# Fitting an antibody to a Pedobacter ferredoxin subunit

How do you cover exposed hydrophobic side chains without stranding the polar groups between them? That is the problem at this site on a Pedobacter protein, the ferredoxin subunit of a nitrite reductase or ring-hydroxylating dioxygenase. Phenylalanine, isoleucine and leucine sit among serines, charges and open backbone.

Target sequence: MIRVAWVILLVSILSSCGKTTNVVPNVAVNLNLPLTDPRLINLSSSGRAVLLNGYGVSGLVLYRTILNGYVAYDRCSTVNPEKRCAVVLDEGAFTVSDPCSGAKFLLEDGSPAKAPATLSLKEYSVRVAGNTIQVTN

Starting antibody Fv: VH: QVQLVQSGAEVKKPGSSVKVSCKASGYNFATDLTHWVRQAPGQGLEWMGIILAKFDVKYYNQRFKGRVTITADESTSTAYMELSSLRSEDTAVYYCARQIYQKGYIDYWGQGTLVTVSS VL: DIVMTQTPLSLSVTPGQPASISCRSSQSLVDNFGNNYLHWYLQKPGQSPQLLIYKASNRFSGVPDRFSGSGSGTDFTLKISRVEAEDVGVYYCMQNPPKNPTFGQGTKLEIK

Structure prediction before any mutation:
């Protein structure tokens, strides 16, 4: 009775917050940078992306879409997210790769582009106003 | 040599659909972008939508919401635009056009396809 | 949608004389990196449009240096320093992105 109740409670807690071992956890993200930051130069062109360390679970990828919008994702792969493996930019455009599993993700919407990926990258809100970029969850 | 070769002229009745093809050569069709633009007789140019063929990423002009379908076939390097529920106002020359993905502008155009909608 | 307004709508030019076409947008076309997303096209009689100038001021490959573009934000100009017979056609400005691409109404250039 008590041991079964603990297992049910533990499973309920993990499910209710989206904190399962098979998902990228929620962490606070509040990036605010000037667009003159040299790390952001590739965002001046559509189809290009930049990587930023020190934010979110495993860092950020920021991407300029083909209609020149902006999107941001956590670099933490959704394949075995407990490993915190950070995606890297592929040669060319449009995708990133998880170097641990070989999975790929499409930057236009974060969706899986190559097995074993089955879940999209964790997406953050982006606001670009004046000469600043803000990324929040 | 960059080429975009479109299907021939069509005459359609109101309420029907038309599907225009655009065969690309001389560039990487899969990862470059294909736009669709139309021009009614004596009028200016109107953008209809865009496709990134490799990943089937597409965006449409909201003025055509629900009537335009853009598709691509990588194996034949061919893009398609289908316009449904045709009206006389849809009489136009329909163009496909290329954008190198990182350049942000249209550089080469197909020859155009005249679609005439009349009863 | 961003409205693109061209002036004049029609232009008659003596060969060898300059021509100037204006394009005004209803919203700023400069992005946060300083790129002006305004492009100029020429549609010669019976032909498809062809790119002349991209991002306000850059001549496309093969475009003669008598064509130049200028402007920023909402006001843009295409200039032809010496008009030639092959320059006849309709000139369009186009904005592209961040919203749906839209075109100006066109400026018809004729030789007088």
């Amino acid at each position: 009775m008590i041991r079964v109740a603990w297992v049910i409670l533990l499973v309920s807690i993990l499910s209710s917050c989206g904190k399962t071992t098979n998902v990228v956890p929620n962490v606070a993200v509040n990036l605010n940078l000037p667009l003159t930051d040299p790390r952001l130069i590739n965002l001046s062109s559509s189809g290009r992306a930049v990587l930023l360390n020190g934010y979110g679970v495993s860092g950020l990828v920021l991407y300029r879409t083909i209609l020149n919008g902006y999107v941001a994702y956590d670099r933490c792969s959704t394949v075995n997210p407990e490993k915190r493996c950070a995606v890297v930019l592929d040669e060319g455009a449009f995708t990133v790769s998880d170097p641990c599993s070989g999975a790929k993700f499409l930057l236009e919407d974060g969706s899986p582009a190559k097995a074993p990926a089955t879940l999209s990258l964790k997406e953050y809100s982006v606001r670009v106003a004046g000469n600043t970029i803000q990324v929040t969850n | 040599q960059v080429q975009l070769v479109q299907s021939g002229a069509e005459v359609k009745k109101p309420g029907s659909s038309v599907k225009v093809s655009c065969k690309a050569s001389g560039y990487n069709f899969a990862t470059d972008l294909t736009h669709w633009v139309r021009q009614a007789p004596g009028q200016g140019l109107e953008w209809m939508g865009i496709i990134l063929a490799k990943f089937d990423v597409k965006y449409y002009n909201q003025r055509f919401k629900g009537r335009v379908t853009i598709t691509a076939d990588e194996s034949t390097s061919t893009a398609y635009m289908e316009l449904s529920s045709l009206r006389s106002e849809d009489t136009a020359v329909y163009y496909c056009a290329r954008q190198i993905y990182q350049k942000g502008y249209i550089d080469y155009w197909g020859q155009g396809t005249l679609v005439t909608v009349s009863s | 949608d961003i409205v693109m307004t061209q002036t004049p709508l029609s232009l008659s030019v003596t060969p060898g004389q300059p021509a100037s076409i204006s394009c005004r947008s209803s919203q700023s076309l400069v992005d946060n990196f300083g790129n002006n997303y305004l492009h100029w096209y020429l549609q010669k009689p019976g032909q498809s449009p062809q790119l002349l100038i991209y991002k306000a001021s850059n001549r496309f490959s093969g475009v003669p240096d008598r064509f130049s573009g200028s402007g920023s934000g909402t006001d843009f100009t295409l200039k032809i320093s010496r008009v030639e017979a092959e320059d006849v056609g309709v000139y369009y400005c186009m904005q592209n992105p961040p919203k749906n691409p839209t075109f100006g109404q066109g400026t018809k250039l004729e030789i007088k």

All structures and outcomes here are computed, not measured. Binder residues carry a VH or VL label, and unlabelled residues belong to the target. Numbering runs sequentially along each chain.

## The VH loops and neighboring CDR-L3

Trial 1. Is predicted binding tighter or looser after VH Y101R/G104N?

Result: Tighter. In CDR-H3, arginine keeps tyrosine's contacts with target S46, G47 and F94, adding hydrogen bonds to Y63 and the backbone of G92 and A93. Asparagine bonds to S46, which glycine only grazed. Better polar pairing probably helps, though neither swap is tested alone. Both carry forward.

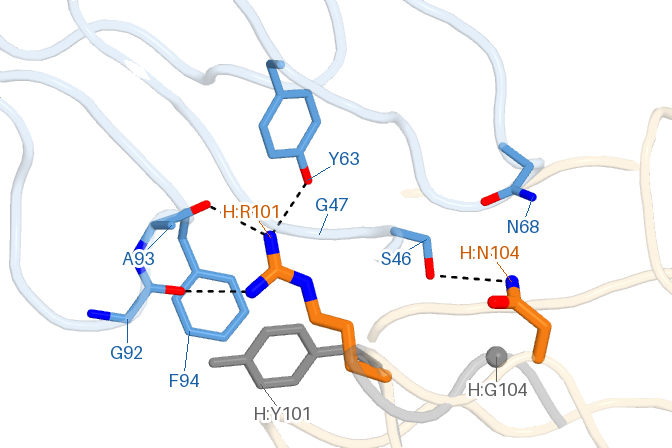
VH Y101R/G104N near target S46, Y63 and F94, with old side chains gray, new ones orange and target residues blue. In every panel, a dashed line is a polar contact in that particular model; a bond that most other predictions lack is treated as absent in the text.

Trial 2. Is VH L33P predicted to improve on the best design so far?

Result: No, roughly equal. Proline takes over leucine's CDR-H1 contact with target I66, while nearby packing shows both gains and losses. Leucine stays.

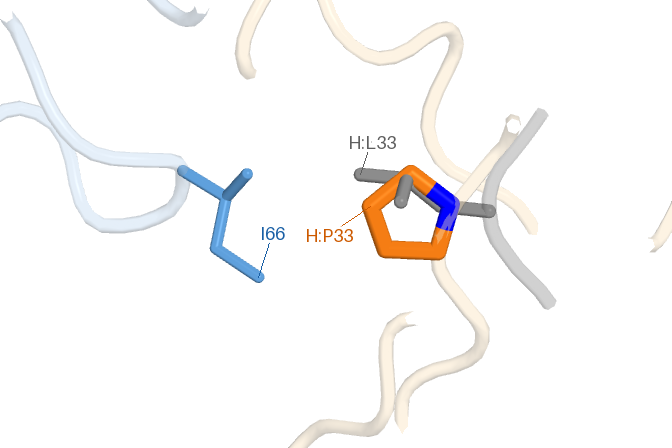
VH L33P beside target I66.

Trial 3. Is VL P98K deleterious to modelled binding?

Result: No; it is advantageous, and it carries forward. Proline in CDR-L3 brushes target L67, and lysine only brushes L67 and N68. VH I50 gains packing against I66, but the contacts offer no clear explanation.

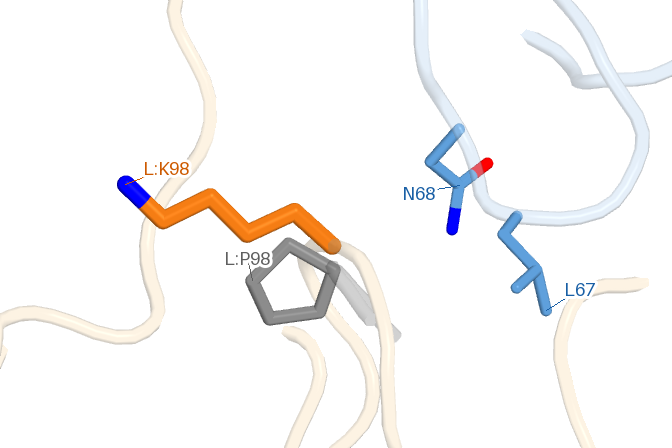
VL P98K beside target L67 and N68.

Trial 4. What does VH L33P/Q102G do to predicted affinity?

Result: Reduces it. Proline still meets target I66, but glycine in CDR-H3 gives up glutamine's hydrogen bond to the G47 backbone and its packing against G47 and R48. Since proline alone is neutral in trial 2, glycine is the likelier cause. Neither is kept.

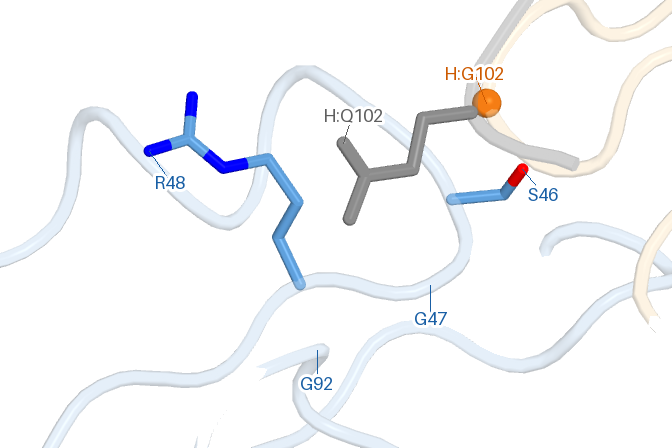
VH Q102G near target S46, G47 and R48.

## CDR-H2, CDR-L1 and their surroundings

Trial 5. In what direction, if any, does VH F55M with VL Y37W move computed binding?

Result: Downward. Methionine in CDR-H2 keeps target F94 and L106 but loses T95. Tryptophan in CDR-L1 skims S44 and R64, without tyrosine's light touch on N68. Either swap could be responsible, and both are dropped.

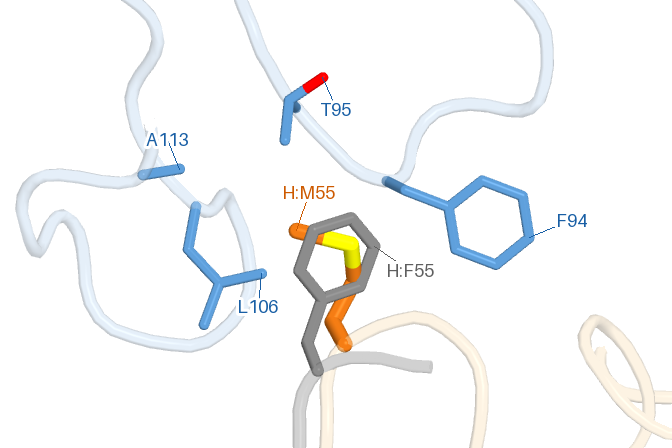
VH F55M near target F94, T95 and L106.

Trial 6. Is predicted binding lost with VH L52I and VL Y37K?

Result: Yes, it declines sharply. Isoleucine preserves leucine's CDR-H2 packing against target I66 and F94. Lysine, however, replaces a neutral ring with a positive charge close to R64, so repulsion is a plausible cause. The pair is discarded.

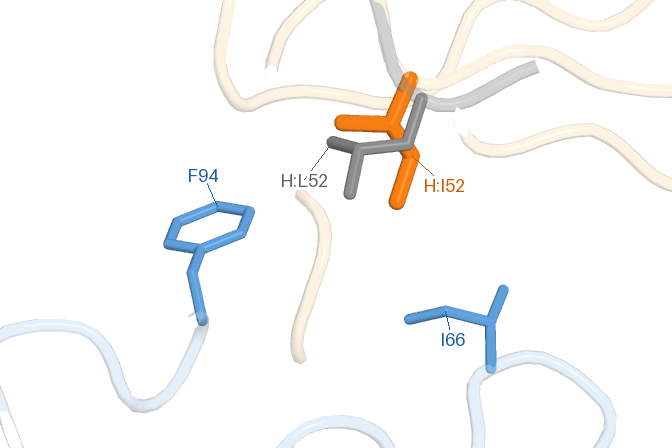
VH L52I beside target I66 and F94.

Trial 7. Should we expect tighter or looser binding after VH N104T with VL F33I?

Result: Much looser. Threonine loses asparagine's hydrogen bonds to target S46 and N68. In CDR-L1, phenylalanine spans L35, L43, S44 and Y70, whereas the smaller isoleucine reaches only S44. Polar and hydrophobic contacts vanish together, and neither swap stays.

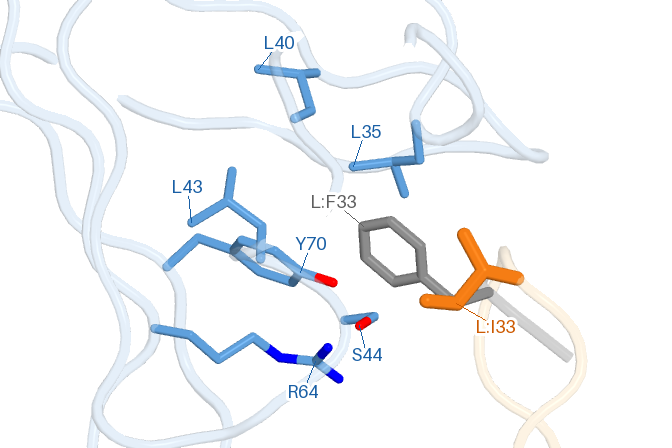
VL F33I near target L35, L43, S44 and Y70.

Trial 8. Is VL F33T/Y37D/K99F a predicted improvement on the best design so far?

Result: No, a large step backward. Threonine retains only target S44 from the ring's contacts, and aspartate finds no steady partner. In CDR-L3, phenylalanine packs against L67 where lysine made a backbone hydrogen bond. The salt bridge from VL D31 to R64 also disappears. The set is dropped.

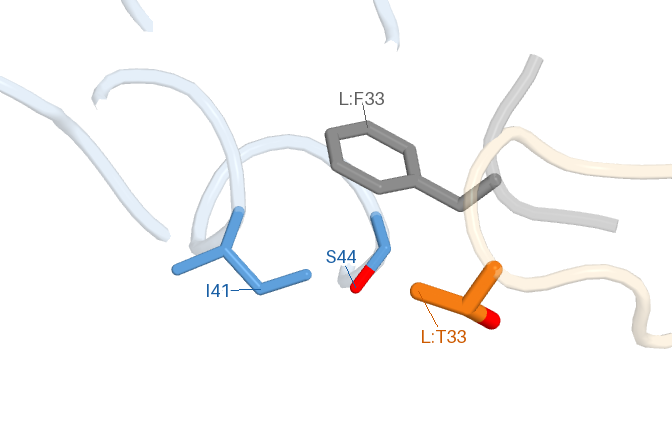
VL F33T near target I41 and S44, with the old binder overlaid on the new pose.

Trial 9. Is VH L33H/F55L deleterious to computed binding?

Result: Yes, strongly. Histidine maintains the contact with target I66, while leucine, like methionine before it, misses T95. Losing the flat ring may hurt, as may putting polar histidine against a hydrophobic residue. Neither is retained.

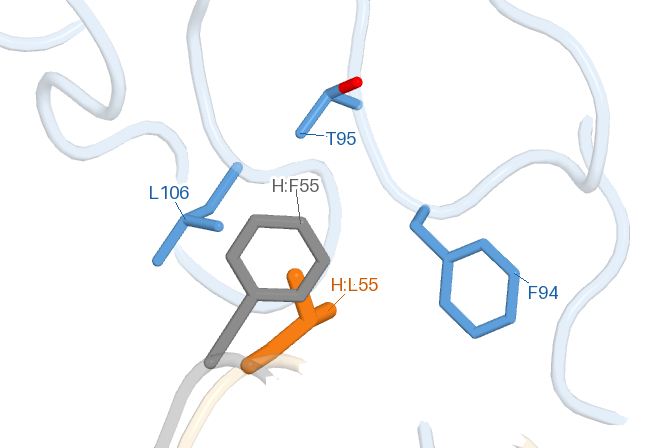
VH F55L near target F94, T95 and L106.

Trial 10. What does VH L33P/Q102G with VL N32G do to expected affinity?

Result: Leaves it about where it is, so nothing carries forward. The VH swaps again keep target I66 and release G47 and R48. Glycine in CDR-L1 sheds asparagine's packing against L35 and V128 and its bond to the G130 backbone. Yet it is the only difference from trial 4, so it appears to offset that loss, perhaps by freeing the loop's backbone.

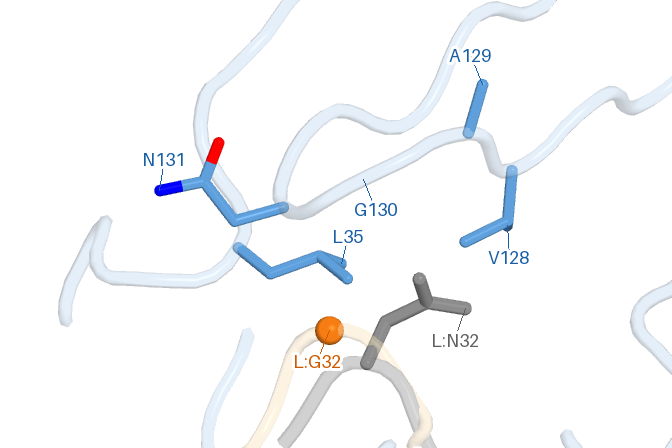
VL N32G near target L35, V128 and G130.

Trial 11. Which way, if any, does VH L52D/N104S with VL D31I move predicted binding?

Result: Steeply downward. The modelled complex is too uncertain to read new contacts from. The old residues supply packing against target I66 and F94, hydrogen bonds to S46 and N68, and the R64 salt bridge. Disturbing any of these could matter, and the swaps are discarded.

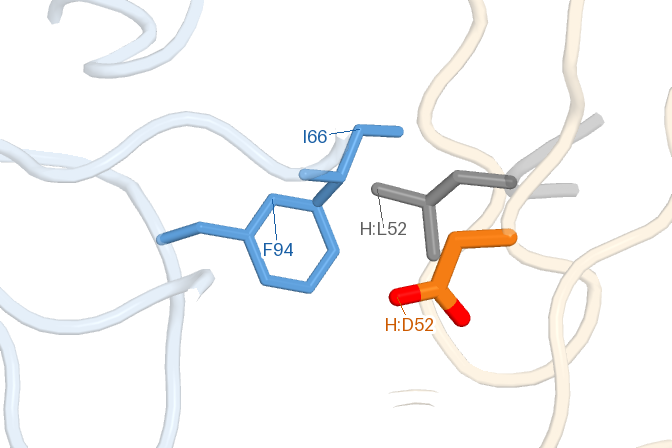
VH L52D with target I66 and F94.

Trial 12. Is modelled binding lost with VH F55Y?

Result: No, it's preserved. Tyrosine covers target F94, T95 and L106 just as phenylalanine does, suggesting that the ring is what counts. With no clear gain, phenylalanine stays.

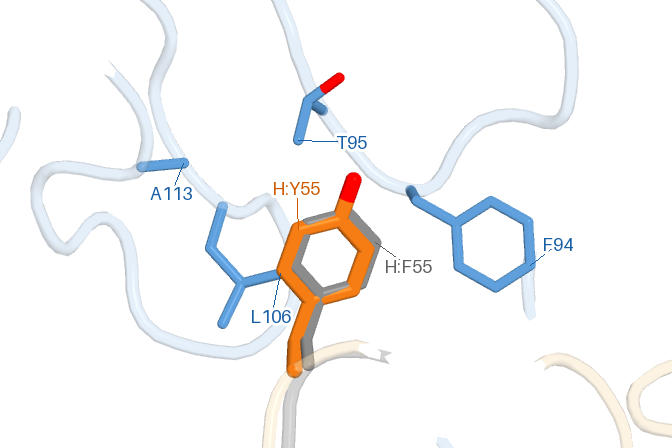
VH F55Y near target F94, T95 and L106.

Trial 13. Is computed binding tighter or looser after VH F55L with VL F33L/K98V?

Result: Far looser. The VH leucine loses target T95, and the VL leucine loses L43 and Y70. Valine grazes L67 but no longer N68. Leucine seems a poor substitute for a broad ring, though the effects cannot be separated. None is kept.

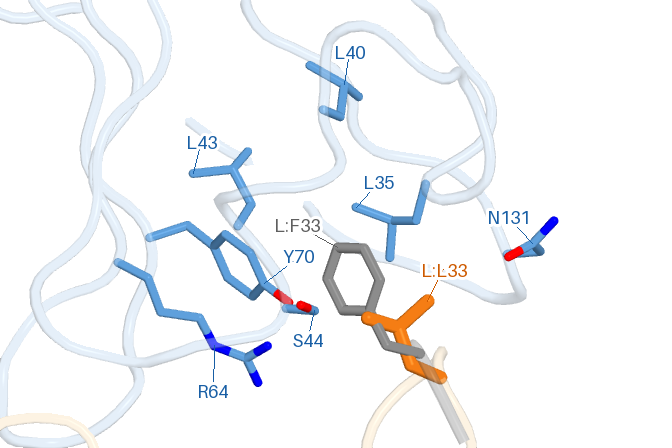
VL F33L near target L35, L43, S44 and Y70.

## CDR-H3 and the loops around it

Trial 14. Is VH R101Y with VL F33L predicted to beat the best design so far?

Result: No, it is a long step backward. Restoring tyrosine removes the hydrogen bonds to target Y63, G92 and A93, while leucine holds only S44 of the ring's former partners. Both losses may contribute, and the pair is dropped.

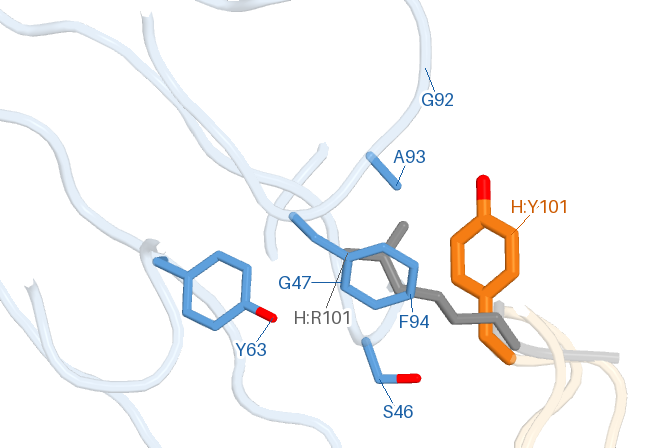
VH R101Y near target Y63, G92, A93 and F94.

Trial 15. Is VH D32Q with VL N32G/P97A deleterious to predicted binding?

Result: No; it is advantageous, and all three carry forward. Neither aspartate nor glutamine in CDR-H1 steadily touches the target, and alanine in CDR-L3 skims L67 and N68 as proline did. Glycine again surrenders contacts around L35, V128 and G130, but VL Y37 gains hydrogen bonds to R64 and the S44 backbone. CDR-L1 may settle more favorably, although no single swap can claim the gain.

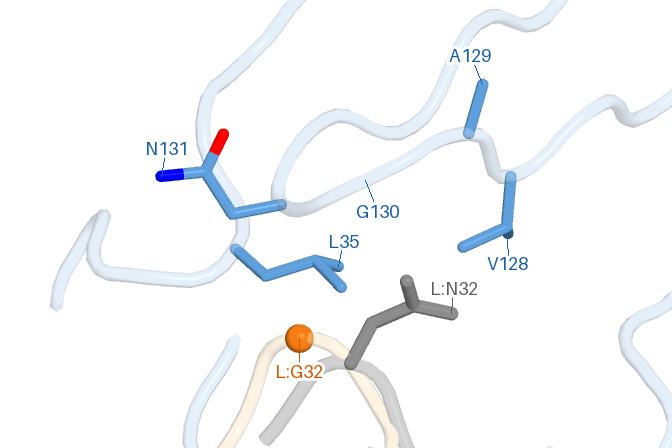
VL N32G near target L35, G130 and N131.

Trial 16. What does VH T31V/I50L/R101H do to modelled affinity?

Result: Leaves it essentially alone. Valine keeps threonine's contact with target F94, and leucine keeps isoleucine's with I66. Histidine loses the bonds to S46, G92 and A93 but retains G47, F94 and the Y63 hydrogen bond. VH Q102 picks up the G92 backbone, possibly compensating. The swaps are not adopted.

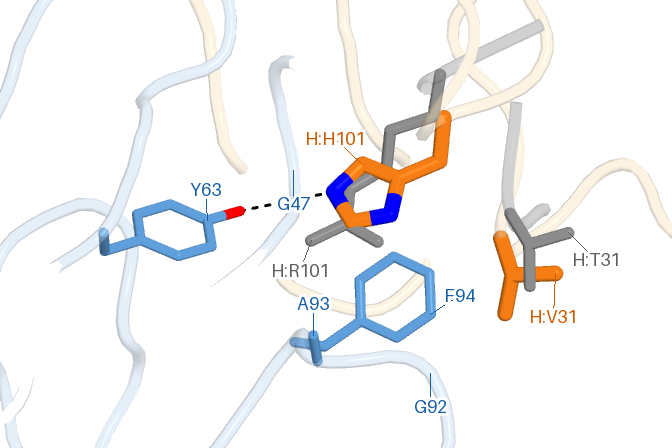
VH T31V/R101H near target G47, Y63 and F94.

Trial 17. In what direction, if any, does VH T31L move predicted binding?

Result: It stays about level. Leucine in CDR-H1 rests against target F94 as threonine does, and its extra bulk finds no new partner. Threonine stays.

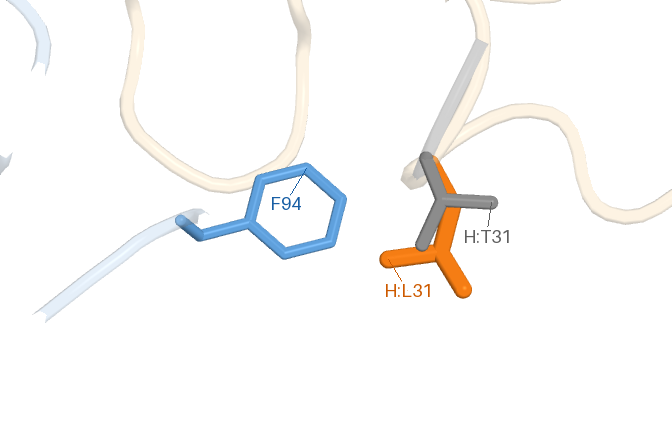
VH T31L beside target F94.

## The whole interface

The best design overall combines VH D32Q/Y101R/G104N with VL N32G/P97A/P98K. It is predicted to bind far better than the start, with a confidently modelled interface.

Final sequence: VH: QVQLVQSGAEVKKPGSSVKVSCKASGYNFATQLTHWVRQAPGQGLEWMGIILAKFDVKYYNQRFKGRVTITADESTSTAYMELSSLRSEDTAVYYCARQIRQKNYIDYWGQGTLVTVSS VL: DIVMTQTPLSLSVTPGQPASISCRSSQSLVDGFGNNYLHWYLQKPGQSPQLLIYKASNRFSGVPDRFSGSGSGTDFTLKISRVEAEDVGVYYCMQNAKKNPTFGQGTKLEIK

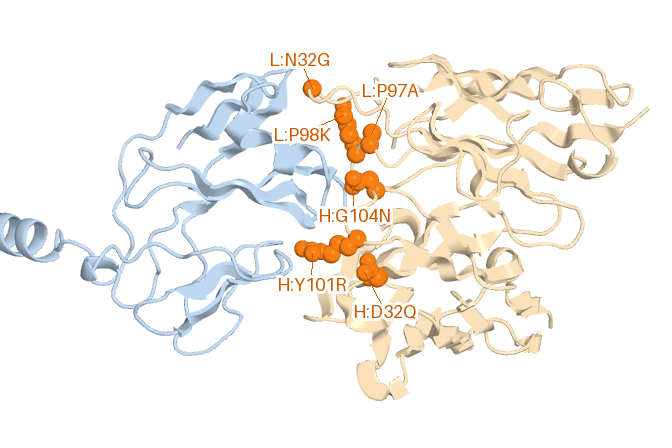
The final complex, with the target pale blue, the binder pale orange and side chains that differ from the start as orange spheres.

What does this target want? The predictions favor aromatic rings on its hydrophobic patches: phenylalanine at VL 33 against target L35, L43 and S44, and phenylalanine or tyrosine at VH 55 against F94, T95 and L106. Nonpolar side chains at VH 33, 50 and 52 cover I66.

Around that packing, they favor matched polar groups. VH R101 bonds to Y63 and nearby backbone, with histidine tolerated in one combination. The amides VH Q102 and VH N104 engage G47 and S46, while VL D31 and VL Y37 pair with R64. Glycine at VL 32 and lysine at VL 98 are favored despite little direct contact.

The cautions are less certain because they come from combined swaps. The predictions argue against replacing either ring with a smaller nonaromatic side chain, trimming the CDR-H3 amides, putting polar or charged groups against I66, and bringing a positive charge close to R64.